A lysine in a loop of the target, a KTSC domain-containing protein from the PVC group, lay where the binder's heavy and light chains met, among aromatic, aliphatic and acidic side chains. The binder was an antibody Fv, numbered here sequentially along each chain.

Target sequence: MRKNIGWQEKTDDAKYQIRVIFDGGGKLLWRRISKAMERWEPFEPTPEHWQILLEKTKARYVRRQAPYKDLQLIERRAAENPVPPEP

Starting design: VH: QVQLVQSGAEVKKPGASVKVSCKASGYTFTYHYMHWVRQAPGQGLEWMGYINPNSGGTSYHQNFKDRVTMTRDTSISTAYMELSRLRSDDTAVYYCARGFSDDVPVTLLEIWGQGTTVTVSS VL: DIVMSQSPSSLSASVGDRVTITCKSSQSVYDEDNDVILLAWYQQKPGKSPKLLIYWNDSRDSGVPDRFSGSGSGTDFTLTISSLQPEDFATYYCQQSLDYFTFGQGTKLEIK

Co-folded model of the target and the binder:
Amino acid sequence: MRKNIGWQEKTDDAKYQIRVIFDGGGKLLWRRISKAMERWEPFEPTPEHWQILLEKTKARYVRRQAPYKDLQLIERRAAENPVPPEP
Amino acid sequence: QVQLVQSGAEVKKPGASVKVSCKASGYTFTYHYMHWVRQAPGQGLEWMGYINPNSGGTSYHQNFKDRVTMTRDTSISTAYMELSRLRSDDTAVYYCARGFSDDVPVTLLEIWGQGTTVTVSS
Amino acid sequence: DIVMSQSPSSLSASVGDRVTITCKSSQSVYDEDNDVILLAWYQQKPGKSPKLLIYWNDSRDSGVPDRFSGSGSGTDFTLTISSLQPEDFATYYCQQSLDYFTFGQGTKLEIK
Repeated sequence: MRKNIGWQEKTDDAKYQIRVIFDGGGKLLWRRISKAMERWEPFEPTPEHWQILLEKTKARYVRRQAPYKDLQLIERRAAENPVPPEP
Repeated sequence: QVQLVQSGAEVKKPGASVKVSCKASGYTFTYHYMHWVRQAPGQGLEWMGYINPNSGGTSYHQNFKDRVTMTRDTSISTAYMELSRLRSDDTAVYYCARGFSDDVPVTLLEIWGQGTTVTVSS
Repeated sequence: DIVMSQSPSSLSASVGDRVTITCKSSQSVYDEDNDVILLAWYQQKPGKSPKLLIYWNDSRDSGVPDRFSGSGSGTDFTLTISSLQPEDFATYYCQQSLDYFTFGQGTKLEIK
């Protein structure tokens, strides 16, 4: 069974619906769509995208709506993609 | 240029069936769910169901599920809605409407056909 | 079904007025998995097909004037027309798409 976590993201050009699909075997599929598009397109997540996914995965885990292994996966992947230092 | 063109008006007697067509152009027919919505005279909009034109899979509102059949012919980019055992309160304008994408959860009805008036009278 | 209740059922207003139409859902129309409010607004003029105005609660469809805005949360939603124009006299419908699709009963906006 595939799970999705999604959110909206507003860029300068468009409002996107973001969707992250847990595709099994630790594989994550990153997709986005805007009103101007006919189909979901793959995209490369930024470190900020990983942080949002981590926050949402933690919230689901706390609510008992995600297994611990999903949280572990996302924690590892977010750590592999750190947000750059501020200054 | 995206366009949904529906078949012409129909007059039917109670107990008959009606089949309304909706021909799509200007986009990839199988990439968007097709919905059917009706509107009785002077009344609001009532959602009837949808079809996934790629798979042919359907989902119907409970009020119609025993009387409605939605089909499509991908070779001519056309969706169909057939309503059987008609009664006078089925008198309405029937619309096809294209969904946003091939995914129901974030779907919105962005393009509508011109409507088909179906009159059921004794 | 999620029942969508609009108020008022009809409304008279003058060109230039600020108009607010409300829509109340019988339960939340928030999609937690996608973090999106699945609430849309449609405009319909007599003898014409409905036209999408607002999707995902507060996003204007392309070509929709910025005098139209949507807002709301939980179960309470509003469509606002900030300065009514002659072409805005129509019937307006809210619609949810979280659990199948249901429309509000409509709000008819008439010239005063």

All structures and binding outcomes were computed, and none was measured. Each trial was made from, and compared with, the best design so far, called the reference.

Trial 1 made heavy-chain E110D in CDR-H3, where the glutamate packed against that lysine, target K35, and formed a salt bridge with it. The variant was predicted to bind far more strongly than the start and became the reference. Aspartate kept both interactions, and heavy-chain H32 gained a hydrogen bond to target E38. The shorter acid may have let the neighbouring loops settle better.

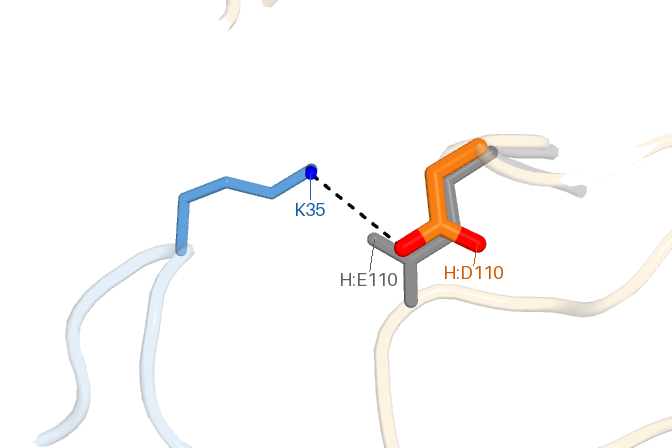
Heavy-chain E110D is shown beside target K35, with the old side chain gray, the new one orange and the target blue. Dashes in these pictures mark polar contacts in a single prediction; the text goes by what most predictions agree on, which may be fewer bonds.

Trial 2 tested heavy-chain Y31N in CDR-H1, whose tyrosine lay against target E38 and R39 and hydrogen-bonded to R39. With this change, engagement was expected to be severely impaired. The complex could not be placed reliably, possibly because asparagine offered less packing surface than the ring.

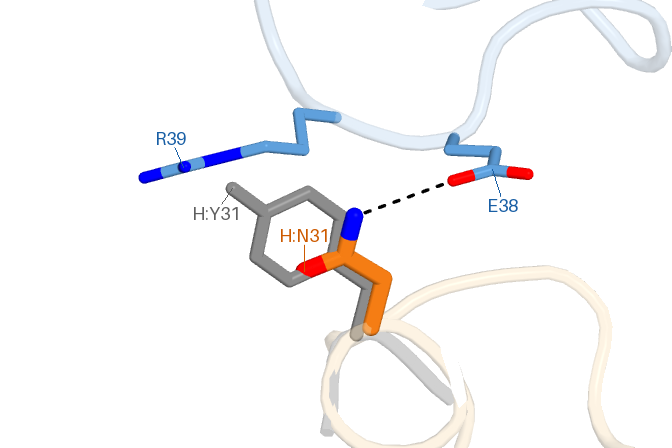
Heavy-chain Y31N is shown with target E38 and R39.

Trial 3 introduced light-chain V36Y in CDR-L1, where valine rested on target Q8. Predicted affinity fell steeply relative to the reference. No dependable binding geometry emerged, and the tyrosine may have been too large for the space against this strand.

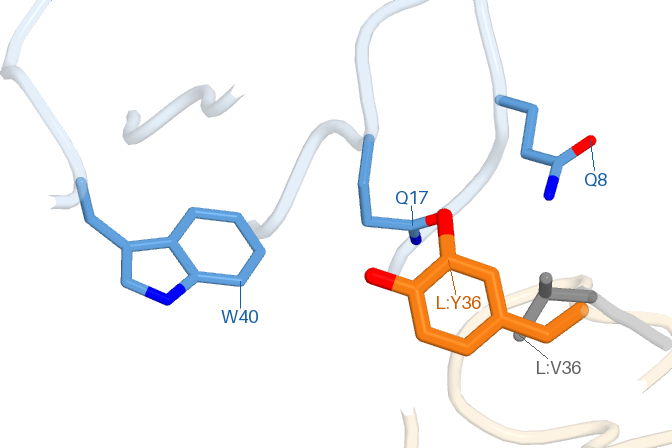
Light-chain V36Y is shown with target Q8, Q17 and W40.

In trial 4, heavy-chain F100N replaced a CDR-H3 ring that covered target I33, S34 and K35. Computed affinity was sharply down. The binder's position became uncertain, suggesting that a small polar amide could not replace the broad nonpolar contact.

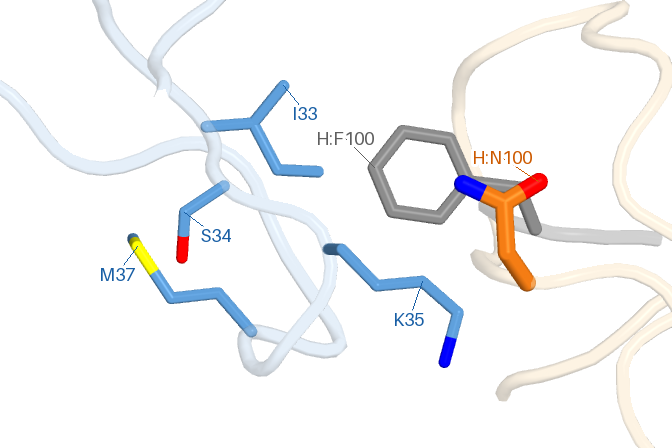
Heavy-chain F100N is shown with target I33, S34, K35 and M37.

Trial 5 combined heavy-chain T28K + light-chain V36T. The CDR-H1 threonine had hydrogen-bonded to target E38, and the valine had touched target Q8. The variant was predicted to bind less strongly than the reference. The lysine only grazed E38 despite its opposite charge, heavy-chain H32 lost its bond to E38, and light-chain T36 bonded to target Q17. Weaker hydrogen bonding around E38 was a plausible cost, although neither change was isolated.

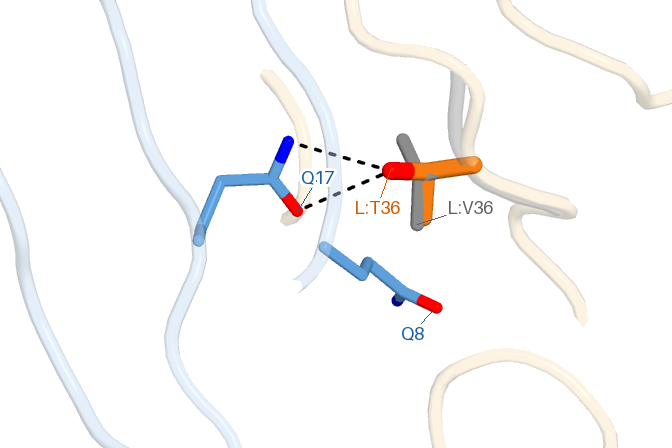
Light-chain V36T is shown with target Q8 and Q17.

Trial 6 made heavy-chain H32Q in CDR-H1, where histidine hydrogen-bonded to target E38. Engagement was expected to be roughly preserved, and the reference stayed unchanged. Glutamine bonded to the E38 backbone, so one polar contact apparently stood in for another.

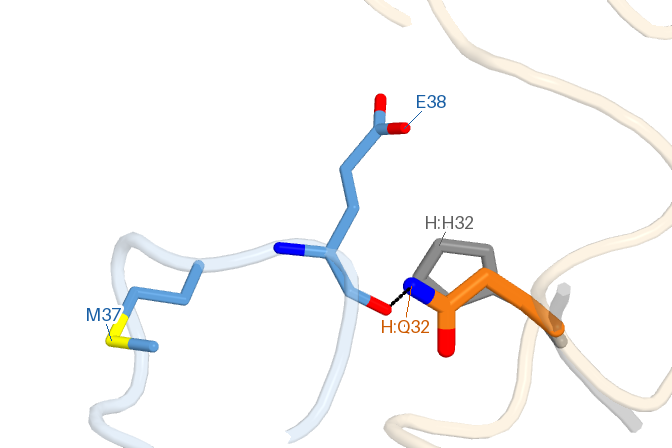
Heavy-chain H32Q is shown with target M37 and E38.

Trial 7 paired heavy-chain P105T + light-chain D33R. The CDR-H3 proline had no lasting contact, whereas the CDR-L1 aspartate formed a salt bridge with target R60 and bonded through its backbone to target G6 and R60. Predicted affinity rose, and both changes were carried forward. Threonine hydrogen-bonded to target R19, and heavy-chain V106 gained packing on target W40. Arginine kept the G6 bond, lay against target N4 and bonded to its backbone. Together these gains seemingly outweighed placing a positive charge near R60.

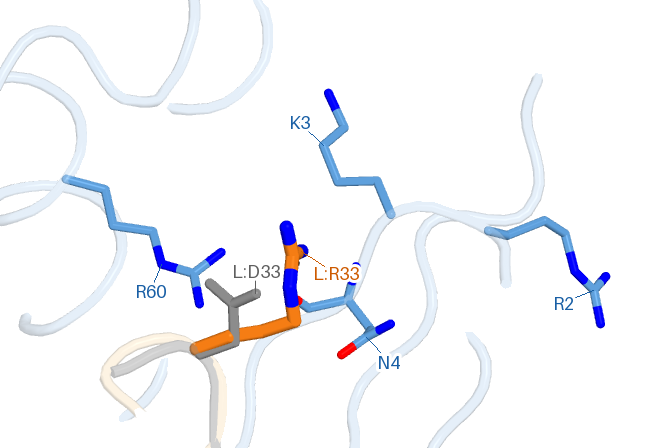
Light-chain D33R is shown with target R2, K3, N4 and R60.

Trial 8 tested heavy-chain V106W in CDR-H3, where valine contacted target Q17 and W40. Computed affinity was down. Tryptophan touched the same residues, but heavy-chain T105 lost its bond to target R19, suggesting that the bulk disturbed the loop.

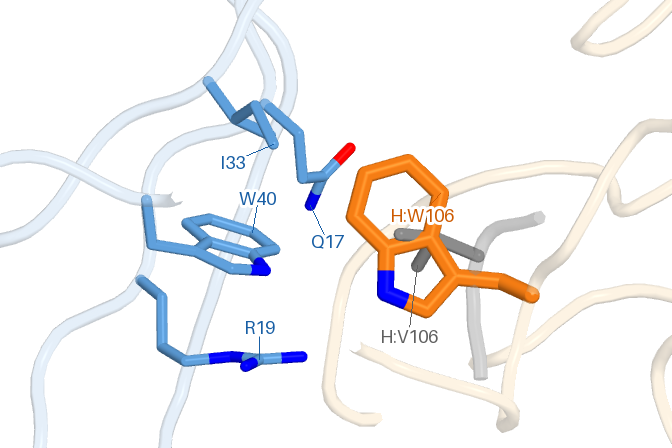
Heavy-chain V106W is shown with target Q17, R19, I33 and W40.

In trial 9, light-chain R33Y replaced the arginine that engaged target N4 and G6 and sat near R60. The variant was predicted to bind far less strongly. Tyrosine kept the G6 backbone bond and settled against R60, leaving N4. Removing the like-charge pairing apparently did not make up for what arginine had supplied.

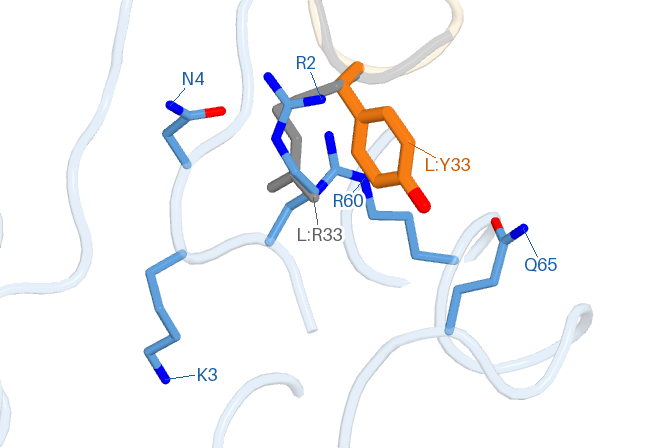
Light-chain R33Y is shown with target R2, K3, N4, R60 and Q65.

Trial 10 combined heavy-chain F100A + light-chain V36Q, at positions that packed on target I33 to K35 and on target Q8, respectively. Engagement was expected to be greatly impaired. Alanine made no persistent contact, while glutamine kept the Q8 packing and added hydrogen bonds to target Q8 and Q17. Loss of the ring was a likely contributor, in line with trial 4, but a cost from glutamine could not be excluded.

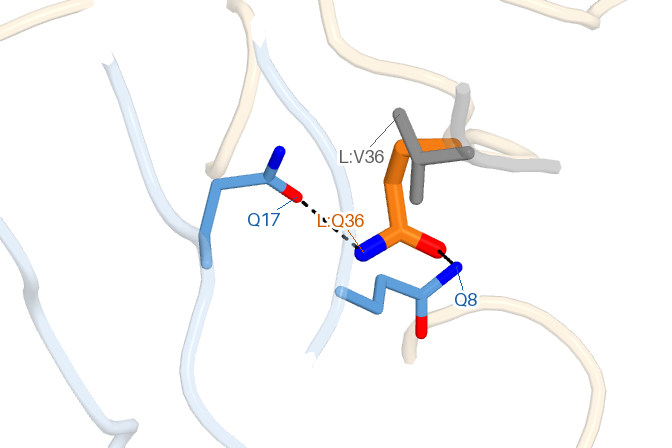
Light-chain V36Q is shown with target Q8 and Q17.

Trial 11 made heavy-chain H32K + light-chain W56S. The histidine had engaged target E38, and the CDR-L2 tryptophan had spanned target Q8, K15 and Q17. Predicted affinity fell. Lysine bonded to the backbone of target M37 and E38, but serine scarcely reached Q8, and light-chain N34 lost its backbone bond to target W7. The losses along the target's strands may have exceeded any gain at its loop.

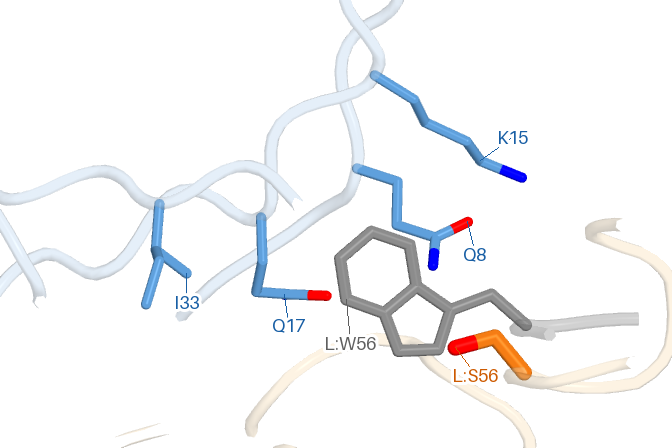
Light-chain W56S is shown with target Q8, K15, Q17 and I33.

Trial 12 introduced heavy-chain R98K + L108F in CDR-H3, where arginine brushed target E38 and leucine packed on target K35. Computed affinity was up, and the pair entered the reference. The new lysine had no stable target contact, while phenylalanine stayed against K35. A ring may have covered the aliphatic stem of K35 better, but the contacts did not settle which change helped.

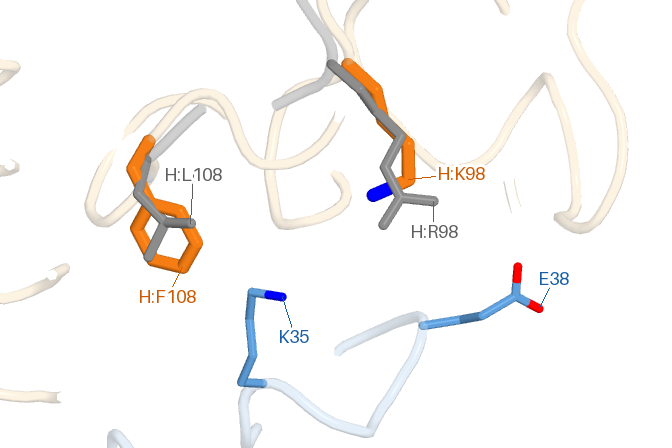
Heavy-chain R98K + L108F is shown with target K35 and E38.

Trial 13 paired heavy-chain Y31H + light-chain W56A, replacing the rings on target E38 and R39 and on target Q8, K15 and Q17. The variant was predicted to bind much more weakly than the reference. No trustworthy arrangement of the complex was obtained, perhaps because aromatic surface shrank at separate parts of the site at once.

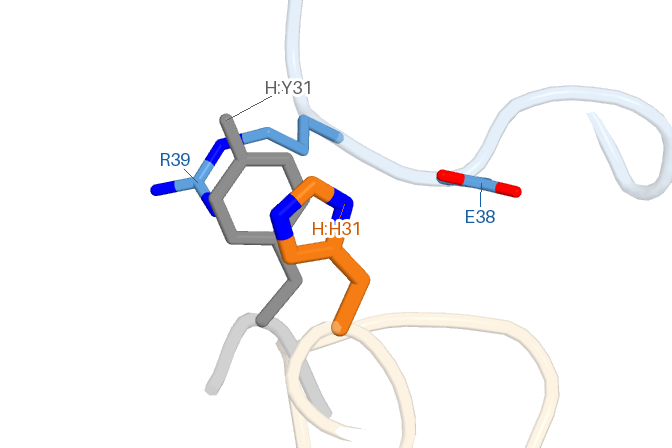
Heavy-chain Y31H is shown with target E38 and R39.

Trial 14 tested light-chain R33H, where arginine packed on target N4 and hydrogen-bonded to N4, G6 and R60. Engagement was expected to be impaired. Histidine retained these contacts, but neighbouring light-chain E32 lost the salt bridge it had by then formed with target R60. The cost may therefore have been indirect, and touching N4 was apparently not sufficient.

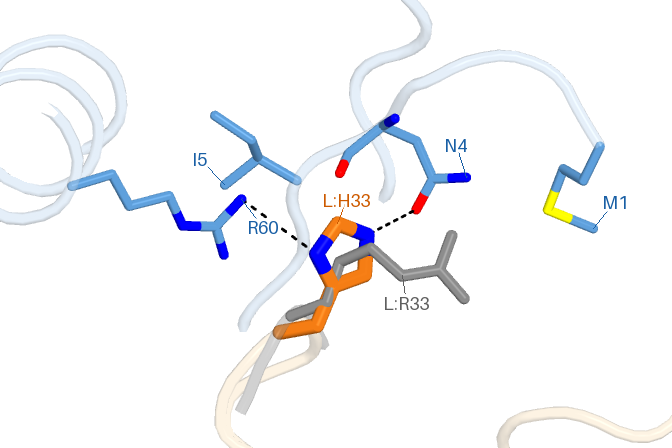
Light-chain R33H is shown with target M1, N4, I5 and R60.

Trial 15 combined light-chain Y55W + D61Y. The framework tyrosine had packed on target K35, and the CDR-L2 aspartate had paired with its charge. Predicted affinity fell a long way. The binding mode was left unresolved, plausibly because larger rings crowded the lysine while it lost an acidic partner.

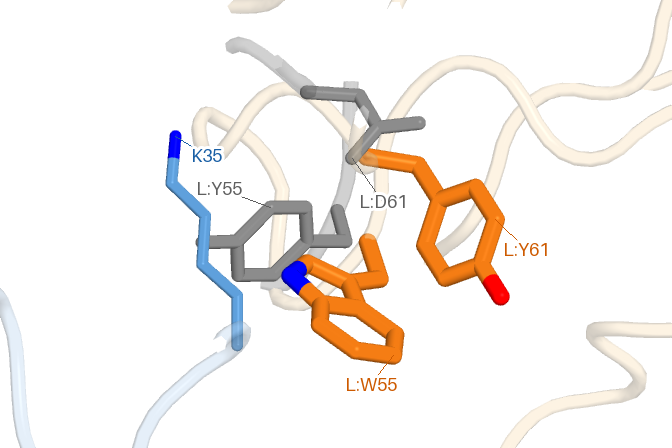
Light-chain Y55W + D61Y is shown with target K35.

Trial 16 made heavy-chain T28I + light-chain V36G, at the threonine bonded to target E38 and the valine against target Q8. Computed affinity was far down. Isoleucine, which lacks a hydroxyl, held no contact, and glycine hardly met Q8. Heavy-chain Y31 and light-chain W56 also lost packing on E38 and Q8, respectively, and light-chain E32 lost its bridge to target R60. New contacts with target K15, Q17 and R19 apparently could not offset this loosening.

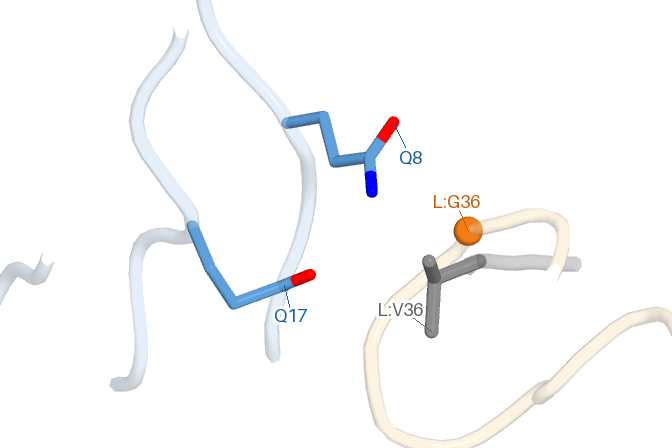
Light-chain V36G is shown with target Q8 and Q17.

Trial 17 paired heavy-chain Y31N + light-chain R33D, replacing the tyrosine on target E38 and R39 and the arginine on target N4, G6 and R60. The variant was predicted to bind less strongly. Asparagine hydrogen-bonded to E38 and R39 but packed only on R39. Aspartate left N4 and formed a salt bridge with R60, while light-chain E32 lost its own, so the acids may have competed. The contacts did not explain why the penalty was milder than for Y31N alone in an earlier reference.

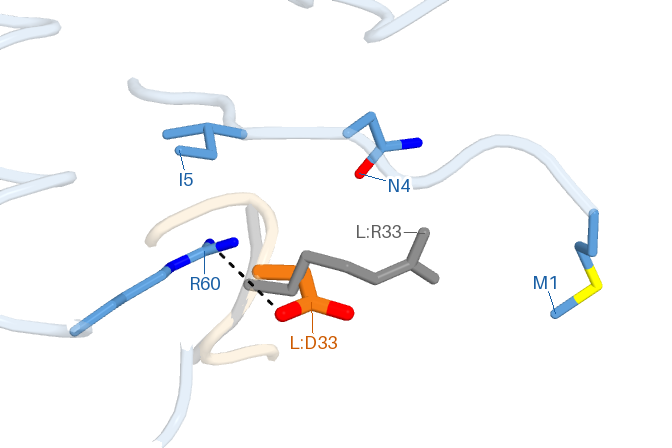
Light-chain R33D is shown with target M1, N4, I5 and R60.

Trial 18 introduced heavy-chain F100H + V106E, where phenylalanine covered target I33 to K35 and valine met target Q17 and W40. Engagement was expected to be severely impaired. The variant could not be positioned with confidence, possibly because both nonpolar contacts had been given polar side chains.

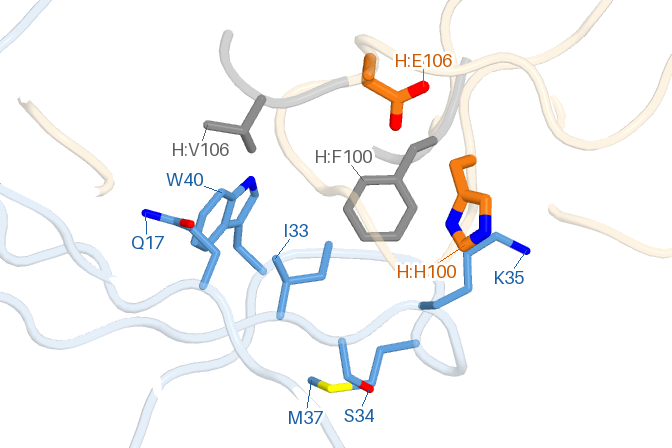
Heavy-chain F100H + V106E is laid onto the reference pose, with target Q17, I33, S34, K35, M37 and W40.

The best design overall was that of trial 12, which carried heavy-chain R98K + P105T + L108F + E110D and light-chain D33R. It was predicted to bind far more strongly than the start, and its interface was modelled with confidence.

Final design: VH: QVQLVQSGAEVKKPGASVKVSCKASGYTFTYHYMHWVRQAPGQGLEWMGYINPNSGGTSYHQNFKDRVTMTRDTSISTAYMELSRLRSDDTAVYYCAKGFSDDVTVTFLDIWGQGTTVTVSS VL: DIVMSQSPSSLSASVGDRVTITCKSSQSVYDERNDVILLAWYQQKPGKSPKLLIYWNDSRDSGVPDRFSGSGSGTDFTLTISSLQPEDFATYYCQQSLDYFTFGQGTKLEIK

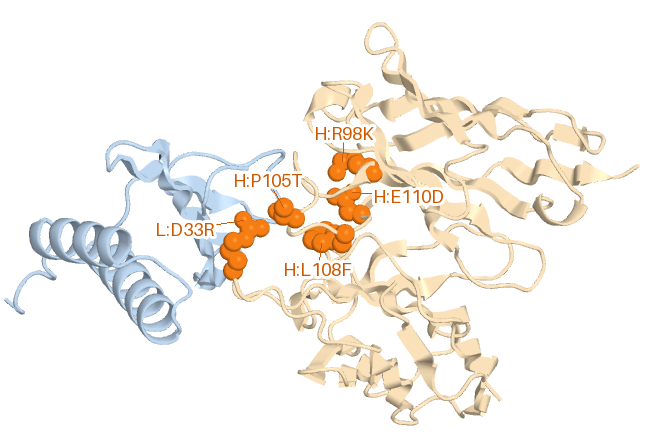
The final complex is shown with the target pale blue, the binder pale orange and side chains that differ from the start as orange spheres.

Overall, the predictions favored enclosing target K35 with aromatic rings (heavy-chain F100 and F108, light-chain Y55) and short acids. Light-chain D61 supplied the salt bridge in the final model, while heavy-chain D110, the only improvement isolated as a single change, packed against the lysine. Along the same loop, target E38 and R39 were best served by tyrosine at heavy-chain 31 and hydrogen-bonding residues nearby: threonine at 28, and histidine or glutamine at 32.

On the target's strands, the predictions favored a broad tryptophan at light-chain 56 and compact valines at light-chain 36 and heavy-chain 106, alongside backbone pairing of CDR-L1 with target G6 and W7. Arginine at light-chain 33, facing target N4, and threonine at heavy-chain 105, facing target R19, were favored as a pair. Binder acids also met target K15, R19, K56, R60 and R63 in the final model, though those acids were never varied. The changes to avoid, by these predictions, were shrinking the aromatic contacts, putting large rings at the valine positions, replacing light-chain R33, and crowding target K35 while removing its acidic partner.